# Side-chain recognition between a nanobody and a Cdc6 C-terminal domain-containing protein

The target is a Cdc6 C-terminal domain-containing protein from Halobacteria.

Target sequence: MKDLTSHGHLTLLAVVASTVADPDSVPLQKQTLCEQYQDLAQATDRGPLGGRTFHNHLAELSMLGILDRTKQNEGRAGGIYYEYEVDVPLDAALSTLENLHMSDELDLDSLRENARENGLL

Starting nanobody, numbered sequentially along the chain: QVQLVESGGGSVQAGGSLRLSCAASGNTYSLLTMGWFRQGPGKEREGVASIMTFFSKTYYTDSVKGRFTISQDNAKNTIYLQMNSLKPEDTAMYFCAGSPRFALTRIGADDFAYWGRGTQVTVSS

Folding the sequences together gives this model.
């Protein structure tokens, strides 16, 4: 597998784009984030990772302080799940994405402008 | 608070062409994916085509592939559906839809949060 940056950055893009498009939808559950990542991997002609490998990327990004993991407890049957959101400044996350080769297929200038328009920058 | 308004529907003979437009207004920064759905008489609403607004990537259901083309304007506030080689089976109410999620190949109605009221397309034999 190519290094973390290729698929880790797709995961970061999923969280950043969701934050810009619908701030109330973050933090994201792992399943939702996985679905977003899978669509992005397909759109950029990359093979999607298996579920265990994707989980390891989430864990790594959380340990690096790039994503924040929040524990939720649904209470009744003891349902515990985790949600993820960006844990670095949004401008820094956008700048990281803008320096990637995949930015040739992706209009990140418009995404950044959308972030300005909704007051996140 | 996103509004989607379709236009361009109408009646056409089989083999003809129509171009649908969908203008988005309001909080358009919420639109990561846009698409076209249709609902024919007595049928469930089905996805026709989708576009990720920040990519040059589109998806089509098999029954329209090669005949329909989805596209967007430079500002990403309007999408189009060019419908060529129309068949009577294409007769339906066509809906514009938007999503704050990436949803390229997942063009089920549950994946889209914003909906227009639709424009009728009728293809006569």
């Amino acid at each position: 597998m190519k290094d973390l940056t290729s698929h880790g950055h797709l995961t970061l893009l999923a969280v950043v784009a969701s934050t810009v498009a619908d701030p109330d939808s973050v933090p994201l559950q792992k399943q939702t984030l996985c679905e977003q990542y899978q669509d992005l991997a397909q759109a950029t002609d990359r093979g999607p990772l298996g579920g265990r490998t994707f989980h390891n990327h989430l864990a790594e990004l959380s340990m690096l302080g790039i994503l924040d993991r929040t524990k939720q407890n649904e209470g009744r049957a003891g349902g515990i799940y985790y949600e993820y959101e960006v844990d670095v400044p949004l401008d820094a996350a956008l700048s990281t994405l803008e320096n990637l080769h995949m930015s040739d297929e992706l209009d990140l200038d418009s995404l950044r402008e959308n972030a300005r328009e909704n007051g996140l920058l | 608070q996103v509004q989607l308004v379709e236009s361009g529907g109408g009646s056409v003979q089989a083999g003809g062409s129509l171009r649908l437009s969908c203008a988005a207004s309001g909080n358009t920064y919420s639109l990561l994916t846009m698409g076209w759905f249709r609902q024919g008489p007595g049928k469930e609403r089905e996805g026709v085509a989708s576009i990720m607004t920040f990519f040059s990537k589109t998806y089509y259901t098999d029954s329209v592939k090669g005949r329909f083309t989805i596209s967007q304007d430079n500002a990403k506030n309007t999408i189009y559906l060019q419908m060529n080689s129309l068949k009577p089976e294409d007769t339906a109410m066509y809906f514009c839809a938007g999503s704050p999620r990436f949803a390229l190949t997942r063009i089920g109605a549950d994946d889209f949060a914003y909906w227009g009221r639709g424009t009728q397309v009728t293809v006569s034999s």

All structures and binding outcomes described here are computed predictions, not experimental measurements.

## Mutant 1

Y29E + K57G + F102L + R106S is predicted to bind far more weakly than the starting design. Originally, binder Y29 lies against target N114 and N118, binder K57 against target A43, and binder F102 against target A17, Q36 and L40, while binder R106 forms a salt bridge with target D39. The mutant cannot be placed reliably. Removing two positive charges and adding a negative one may suit this acidic target poorly.

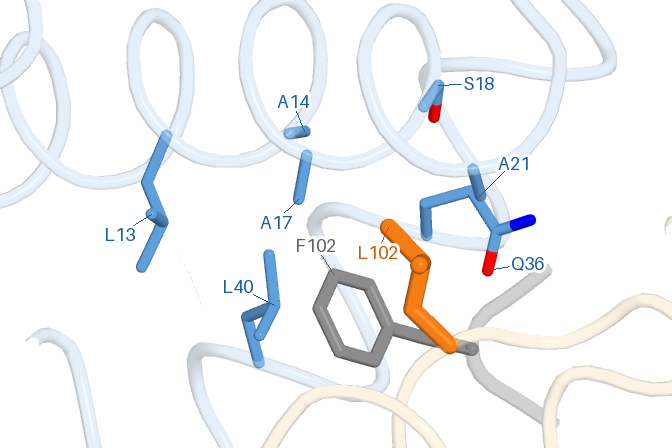
F102L is shown with the old side chain gray, the new one orange, and target residues including A17, Q36 and L40 blue. In every panel, a dashed line is a polar contact in that particular model; the text follows the consensus of the predictions, so the two can differ.

## Mutant 2

L32H + F102H ranks far lower than the start. Binder L32 and F102 originally cover a nonpolar patch that includes target A17, A21 and L40. No dependable pose emerges, plausibly because polar histidines are costly to bury there.

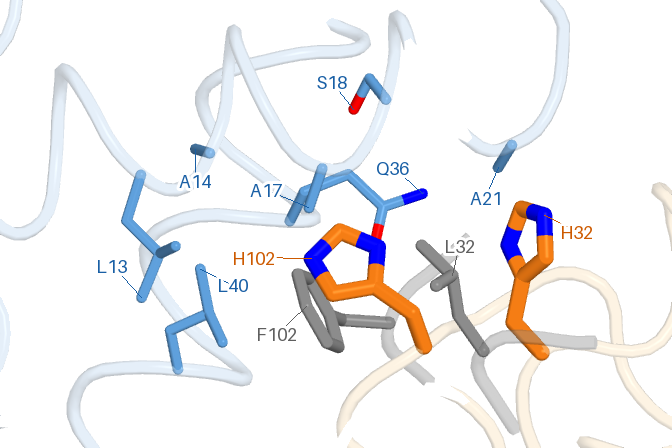
L32H + F102H is shown with target A17, A21, Q36 and L40.

## Mutant 3

By the model, Y29F + K57G + A103S + I107L is much less likely to bind. The ring at binder position 29 leaves target N114 and N118 for D22, and glycine at 57 gives up packing against target A43. Binder positions 103 and 107 make little or no contact before or after, so the first two mutations are the likelier causes.

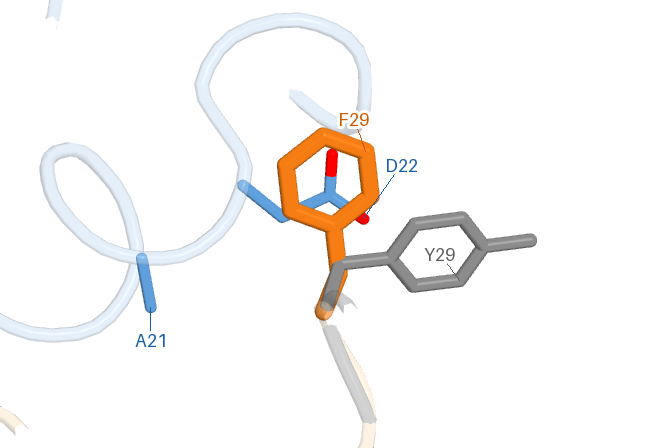
Y29F is shown near target A21 and D22, with the old binder superimposed on the new pose.

## Mutant 4

S30I + F55L + T105I + R106G is greatly inferior by the score. It removes the serine that hydrogen-bonds to the backbone of target A21, the ring resting on target L40, T44 and L106, and the charge paired with target D39. Without a trustworthy pose, these losses cannot be weighed separately.

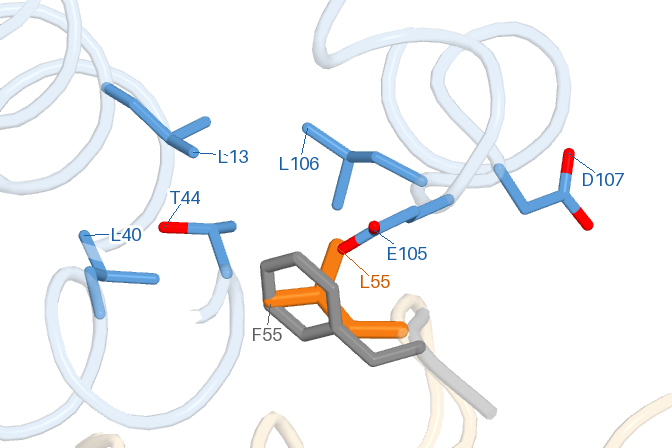
F55L is overlaid on the earlier pose beside target L40, T44 and L106.

## Mutant 5

F102L + A103V ranks about level with the start and is not carried forward. Binder L102 loses target A17 but keeps the packing against Q36 and L40 and the backbone hydrogen bond to Q36. Binder V103, like the alanine, only grazes target D39. Leucine thus seems adequate at 102, suggesting that F102L alone does not explain mutant 1.

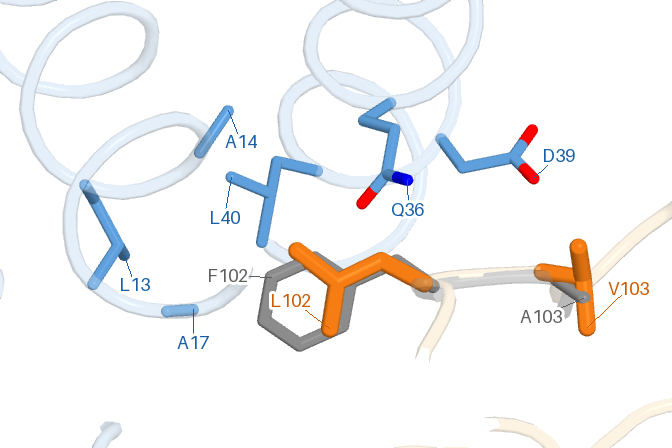
F102L + A103V is shown with target A17, Q36, D39 and L40.

## Mutant 6

With L32Y + P100R, the nanobody is predicted to bind far worse. The pose moves: binder Y32 keeps target A21 but loses A17, and position 100 trades packing against target D22 for a backbone hydrogen bond to Q36. Binder S30 also loses its hydrogen bond. The larger side chains may not fit the original arrangement.

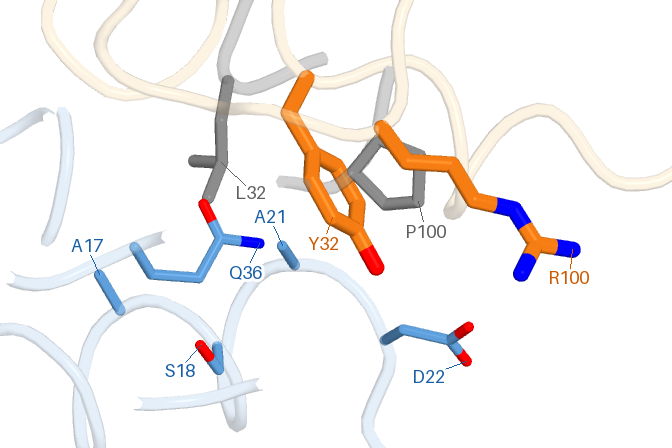
L32Y + P100R is shown with target A17, A21, D22 and Q36.

## Mutant 7

Y29F + R106K ranks lower than the start. Binder F29 still meets target N114 and N118, so losing the hydroxyl need not displace the ring. Binder K106, however, scarcely reaches target D39, and binder K76 loses its salt bridge to target D107. Arginine's longer reach and forked tip may matter at 106, beyond its charge.

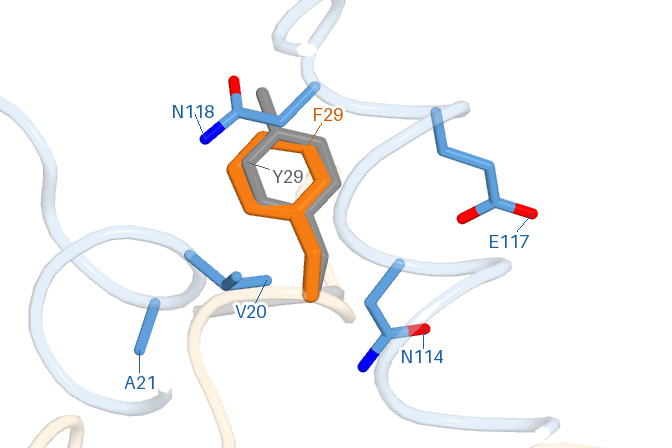
Y29F is shown with target N114, E117 and N118.

## Mutant 8

F54K + K57I is predicted to bind much more weakly. Binder F54 originally lies against target S110 and L111 and shares a backbone hydrogen bond with D107. In an altered pose, lysine instead hydrogen-bonds to target N114, while binder I57 still contacts target A43. A charge at the hydrophobic 54 site is the more plausible cause.

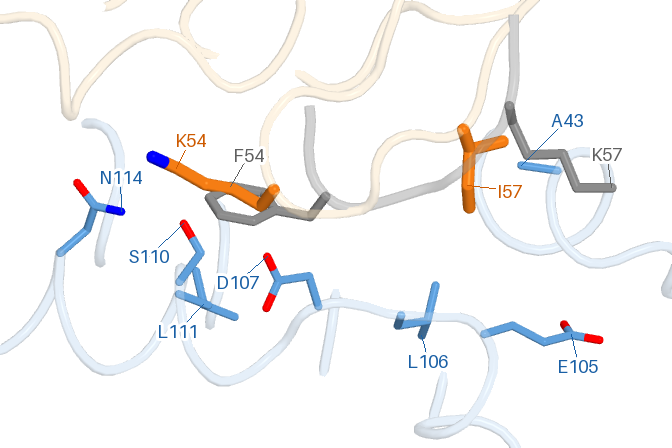
F54K + K57I is shown with target A43, D107, L111 and N114.

## Mutant 9

By the score, Y29D + F54L + T105E + R106E is inferior to the start. The nanobody repositions, taking its L54 toward target A17 and A21. Binder D29 sits near target D22, binder E105 sits near target D45, and the salt bridge to target D39 disappears. Repulsion between carboxylates probably contributes.

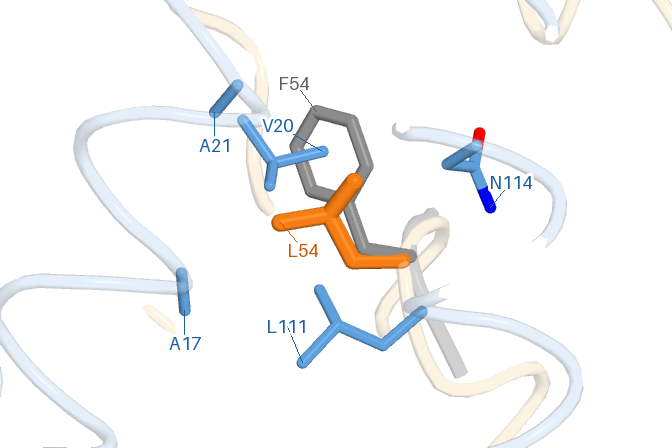
F54L is shown near target A17, A21, L111 and N114, with the old binder superimposed on the new pose.

## Mutant 10

S30R + L104F is predicted to bind more tightly and becomes the best design so far, with both mutations carried forward. Binder R30 exchanges serine's hydrogen bond to target A21 for a salt bridge with D22. Where leucine met only target A43, binder F104 spreads across target D39, Q42 and A43 and adds a backbone hydrogen bond to D39. Charge pairing, broader packing or both could account for the gain.

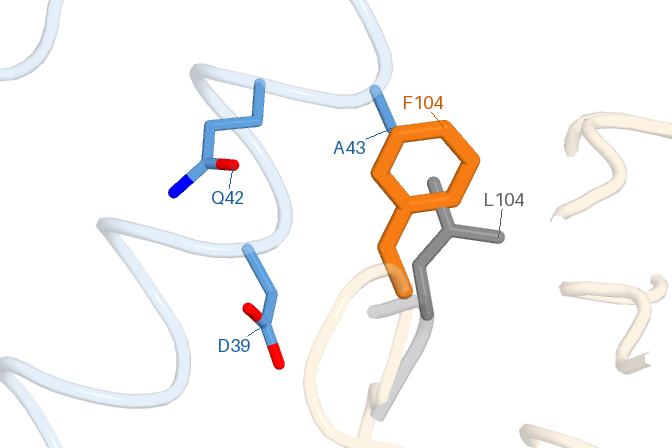
L104F is shown with target D39, Q42 and A43.

## Mutant 11

Against the new best design, K57Q + R101P + F104L + R106E ranks far lower. Its pose is uncertain. The mutations remove the newly added ring and put an acid where arginine paired with target D39, and proline may also distort the binder's CDR3 loop.

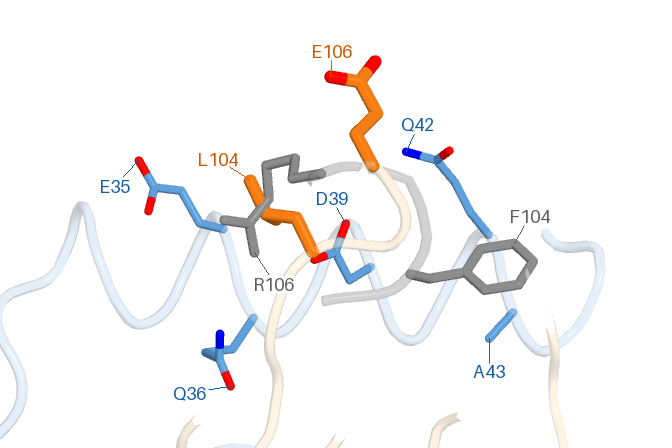
F104L + R106E is overlaid on the earlier pose beside target D39, Q42 and A43.

## Mutant 12

F54L + A103V is less likely to bind, by the model. As in mutant 9, binder L54 leaves target D107 and reaches A17 and N114. In this displaced pose, binder V103 has no lasting contact, binder Y29 loses its packing, and binder R30 loses its salt bridge. These losses appear to outweigh new contacts around target L111.

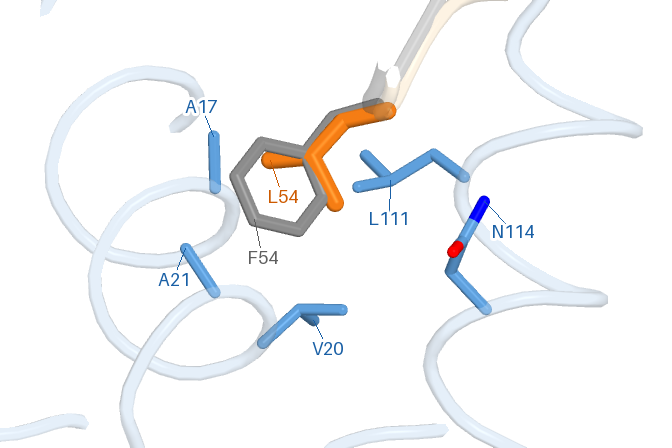
F54L is shown near target A17, L111 and N114, with the old binder superimposed on the new pose.

## Mutant 13

F54L + R101L is predicted to bind about as well as the best design so far, which stays in place. Here binder L54 keeps the backbone bond to target D107 and the packing against S110 and L111, so leucine does not always move the pose. Binder L101 rests on target Q36 as arginine did, suggesting that this contact needs no charge.

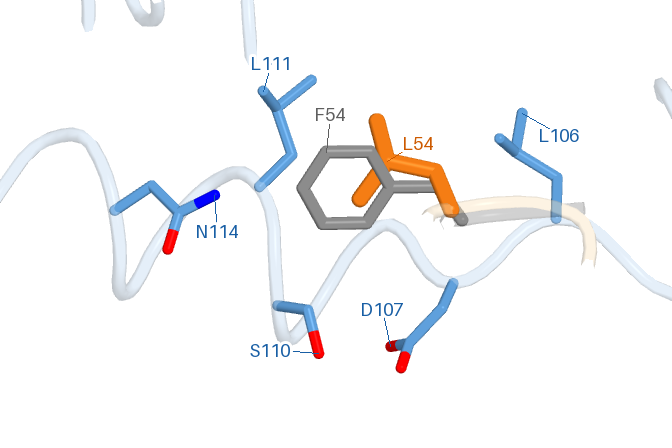
F54L is shown with target D107, S110 and L111.

## Mutant 14

F54V + F55I + F102Y + R106K is far inferior by the score. Binder V54 loses target S110, and binder I55 loses target L13 and T44. Binder Y102 preserves phenylalanine's contacts, but lysine at 106 again fails to bridge to target D39. Thinner packing from the smaller, β-branched side chains probably compounds that loss.

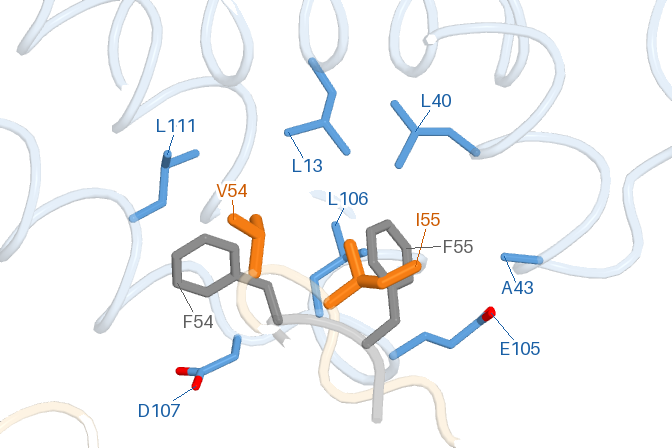
F54V + F55I is shown with target L13, L40, L106 and L111.

## Mutant 15

Much weaker binding is predicted for L32I + F102E + T105H + R106G. The model finds no convincing placement. Glutamate at 102 would bring a charge against nonpolar target A17 and L40, and glycine at 106 cannot form a salt bridge with target D39, so either could be costly.

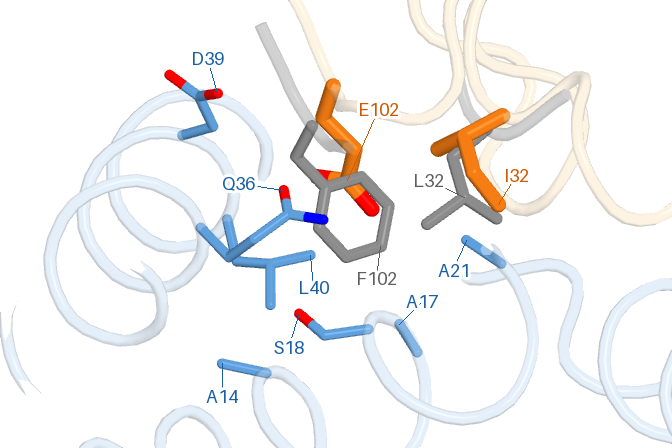
L32I + F102E is shown with target A17, A21, Q36 and L40.

## Mutant 16

R30E + T105G ranks far below the best design so far. The salt bridge to target D22 and threonine's packing against target Q42 both vanish, and the nanobody shifts, leaving neither new residue in stable contact. Charge reversal opposite target D22 is a likely cause, although it is not tested alone.

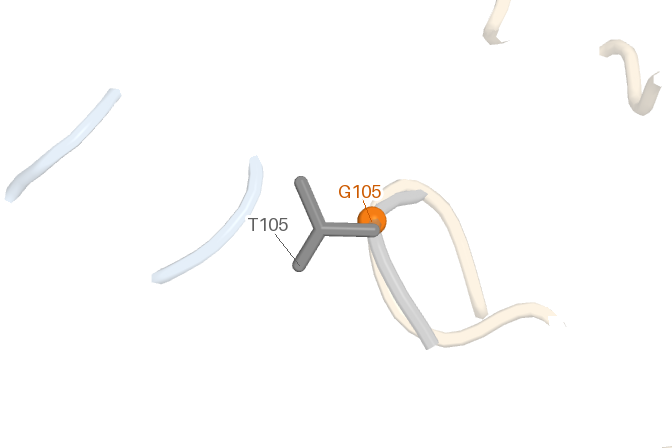
T105G is shown with the old binder superimposed on the new pose and no target residue near enough to draw.

## Mutant 17

F54L + R101L + A103V + T105G is predicted to bind better, and all four mutations are carried forward. Binder L54 retains target D107, S110 and L111, and binder L101 retains target Q36. Binder V103 and G105 only brush the target, and binder F104 loses its backbone hydrogen bond, so the contacts do not explain the gain.

Comparison with mutant 13 suggests that A103V + T105G helps in this background. The tolerance of glycine here also points toward R30E as the main problem in mutant 16.

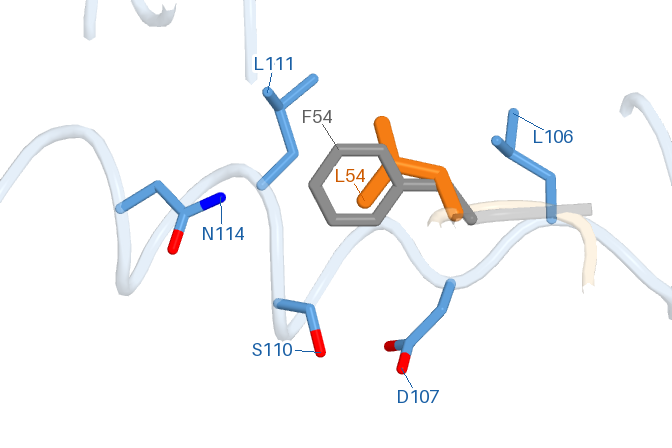
F54L is shown with target L106, D107, S110 and L111.

## Mutant 18

By the model, G26Y + R30V + L54K + G105S is far less likely to bind than mutant 17. No reliable pose is found. Binder positions 26 and 105 had little or no contact to lose. The likelier causes are valine removing the salt bridge to target D22 and lysine bringing a charge to the site beside target L111, as in mutant 8.

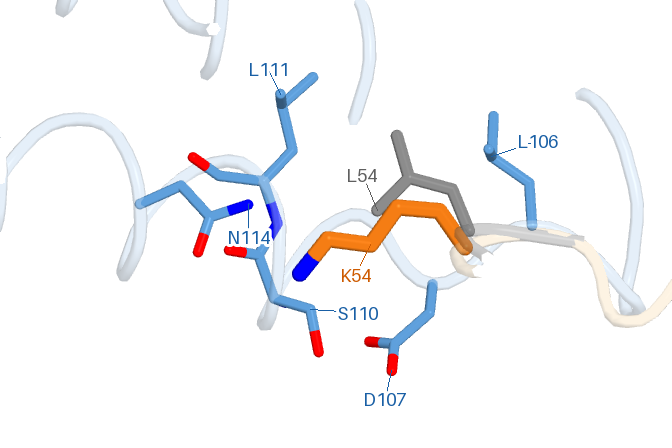
L54K is overlaid on the earlier pose beside target D107, S110 and L111.

## What the target asks of a binder

The best design overall is mutant 17, which ranks far higher than the start and carries S30R + F54L + R101L + A103V + L104F + T105G. Its interface is predicted with confidence.

Final sequence: QVQLVESGGGSVQAGGSLRLSCAASGNTYRLLTMGWFRQGPGKEREGVASIMTLFSKTYYTDSVKGRFTISQDNAKNTIYLQMNSLKPEDTAMYFCAGSPLFVFGRIGADDFAYWGRGTQVTVSS

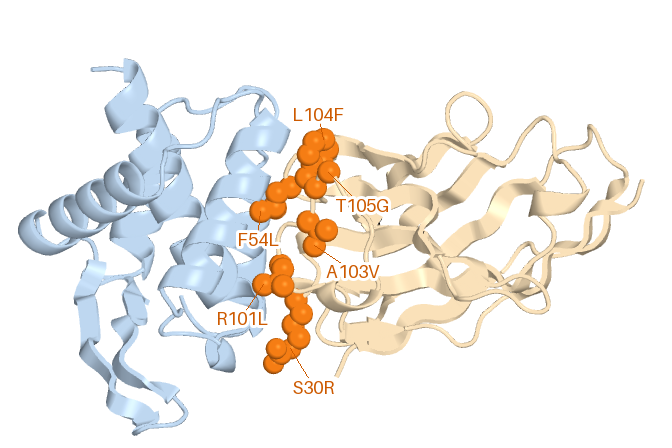
The final complex is shown with the target pale blue, the binder pale orange, and side chains that differ from the start as orange spheres.

The predictions favor a hydrophobic center. Binder L32 covers target A17 and A21, binder F102 covers target A17 and L40, and binder F55 sits among target L13, L40, T44 and L106. Binder positions 54 and 102 add backbone hydrogen bonds to target D107 and Q36, respectively, and each accepts phenylalanine or leucine in a suitable background.

Around this center, the predictions favor arginines at binder positions 30 and 106, paired with target D22 and D39. Every mutant that replaces R106 ranks lower, even with lysine, though always alongside other mutations. Aromatic rings extend the packing, with binder Y29 against target N114, E117 and N118 and binder F104 against target Q42 and A43. Binder positions 101, 103 and 105 allow some variation.

The model disfavors designs with acids facing the target's carboxylates, polar or charged residues at binder positions 32, 54 or 102, or smaller replacements for binder F55. Because every mutant combines several changes, these preferences are inferences from recurring patterns.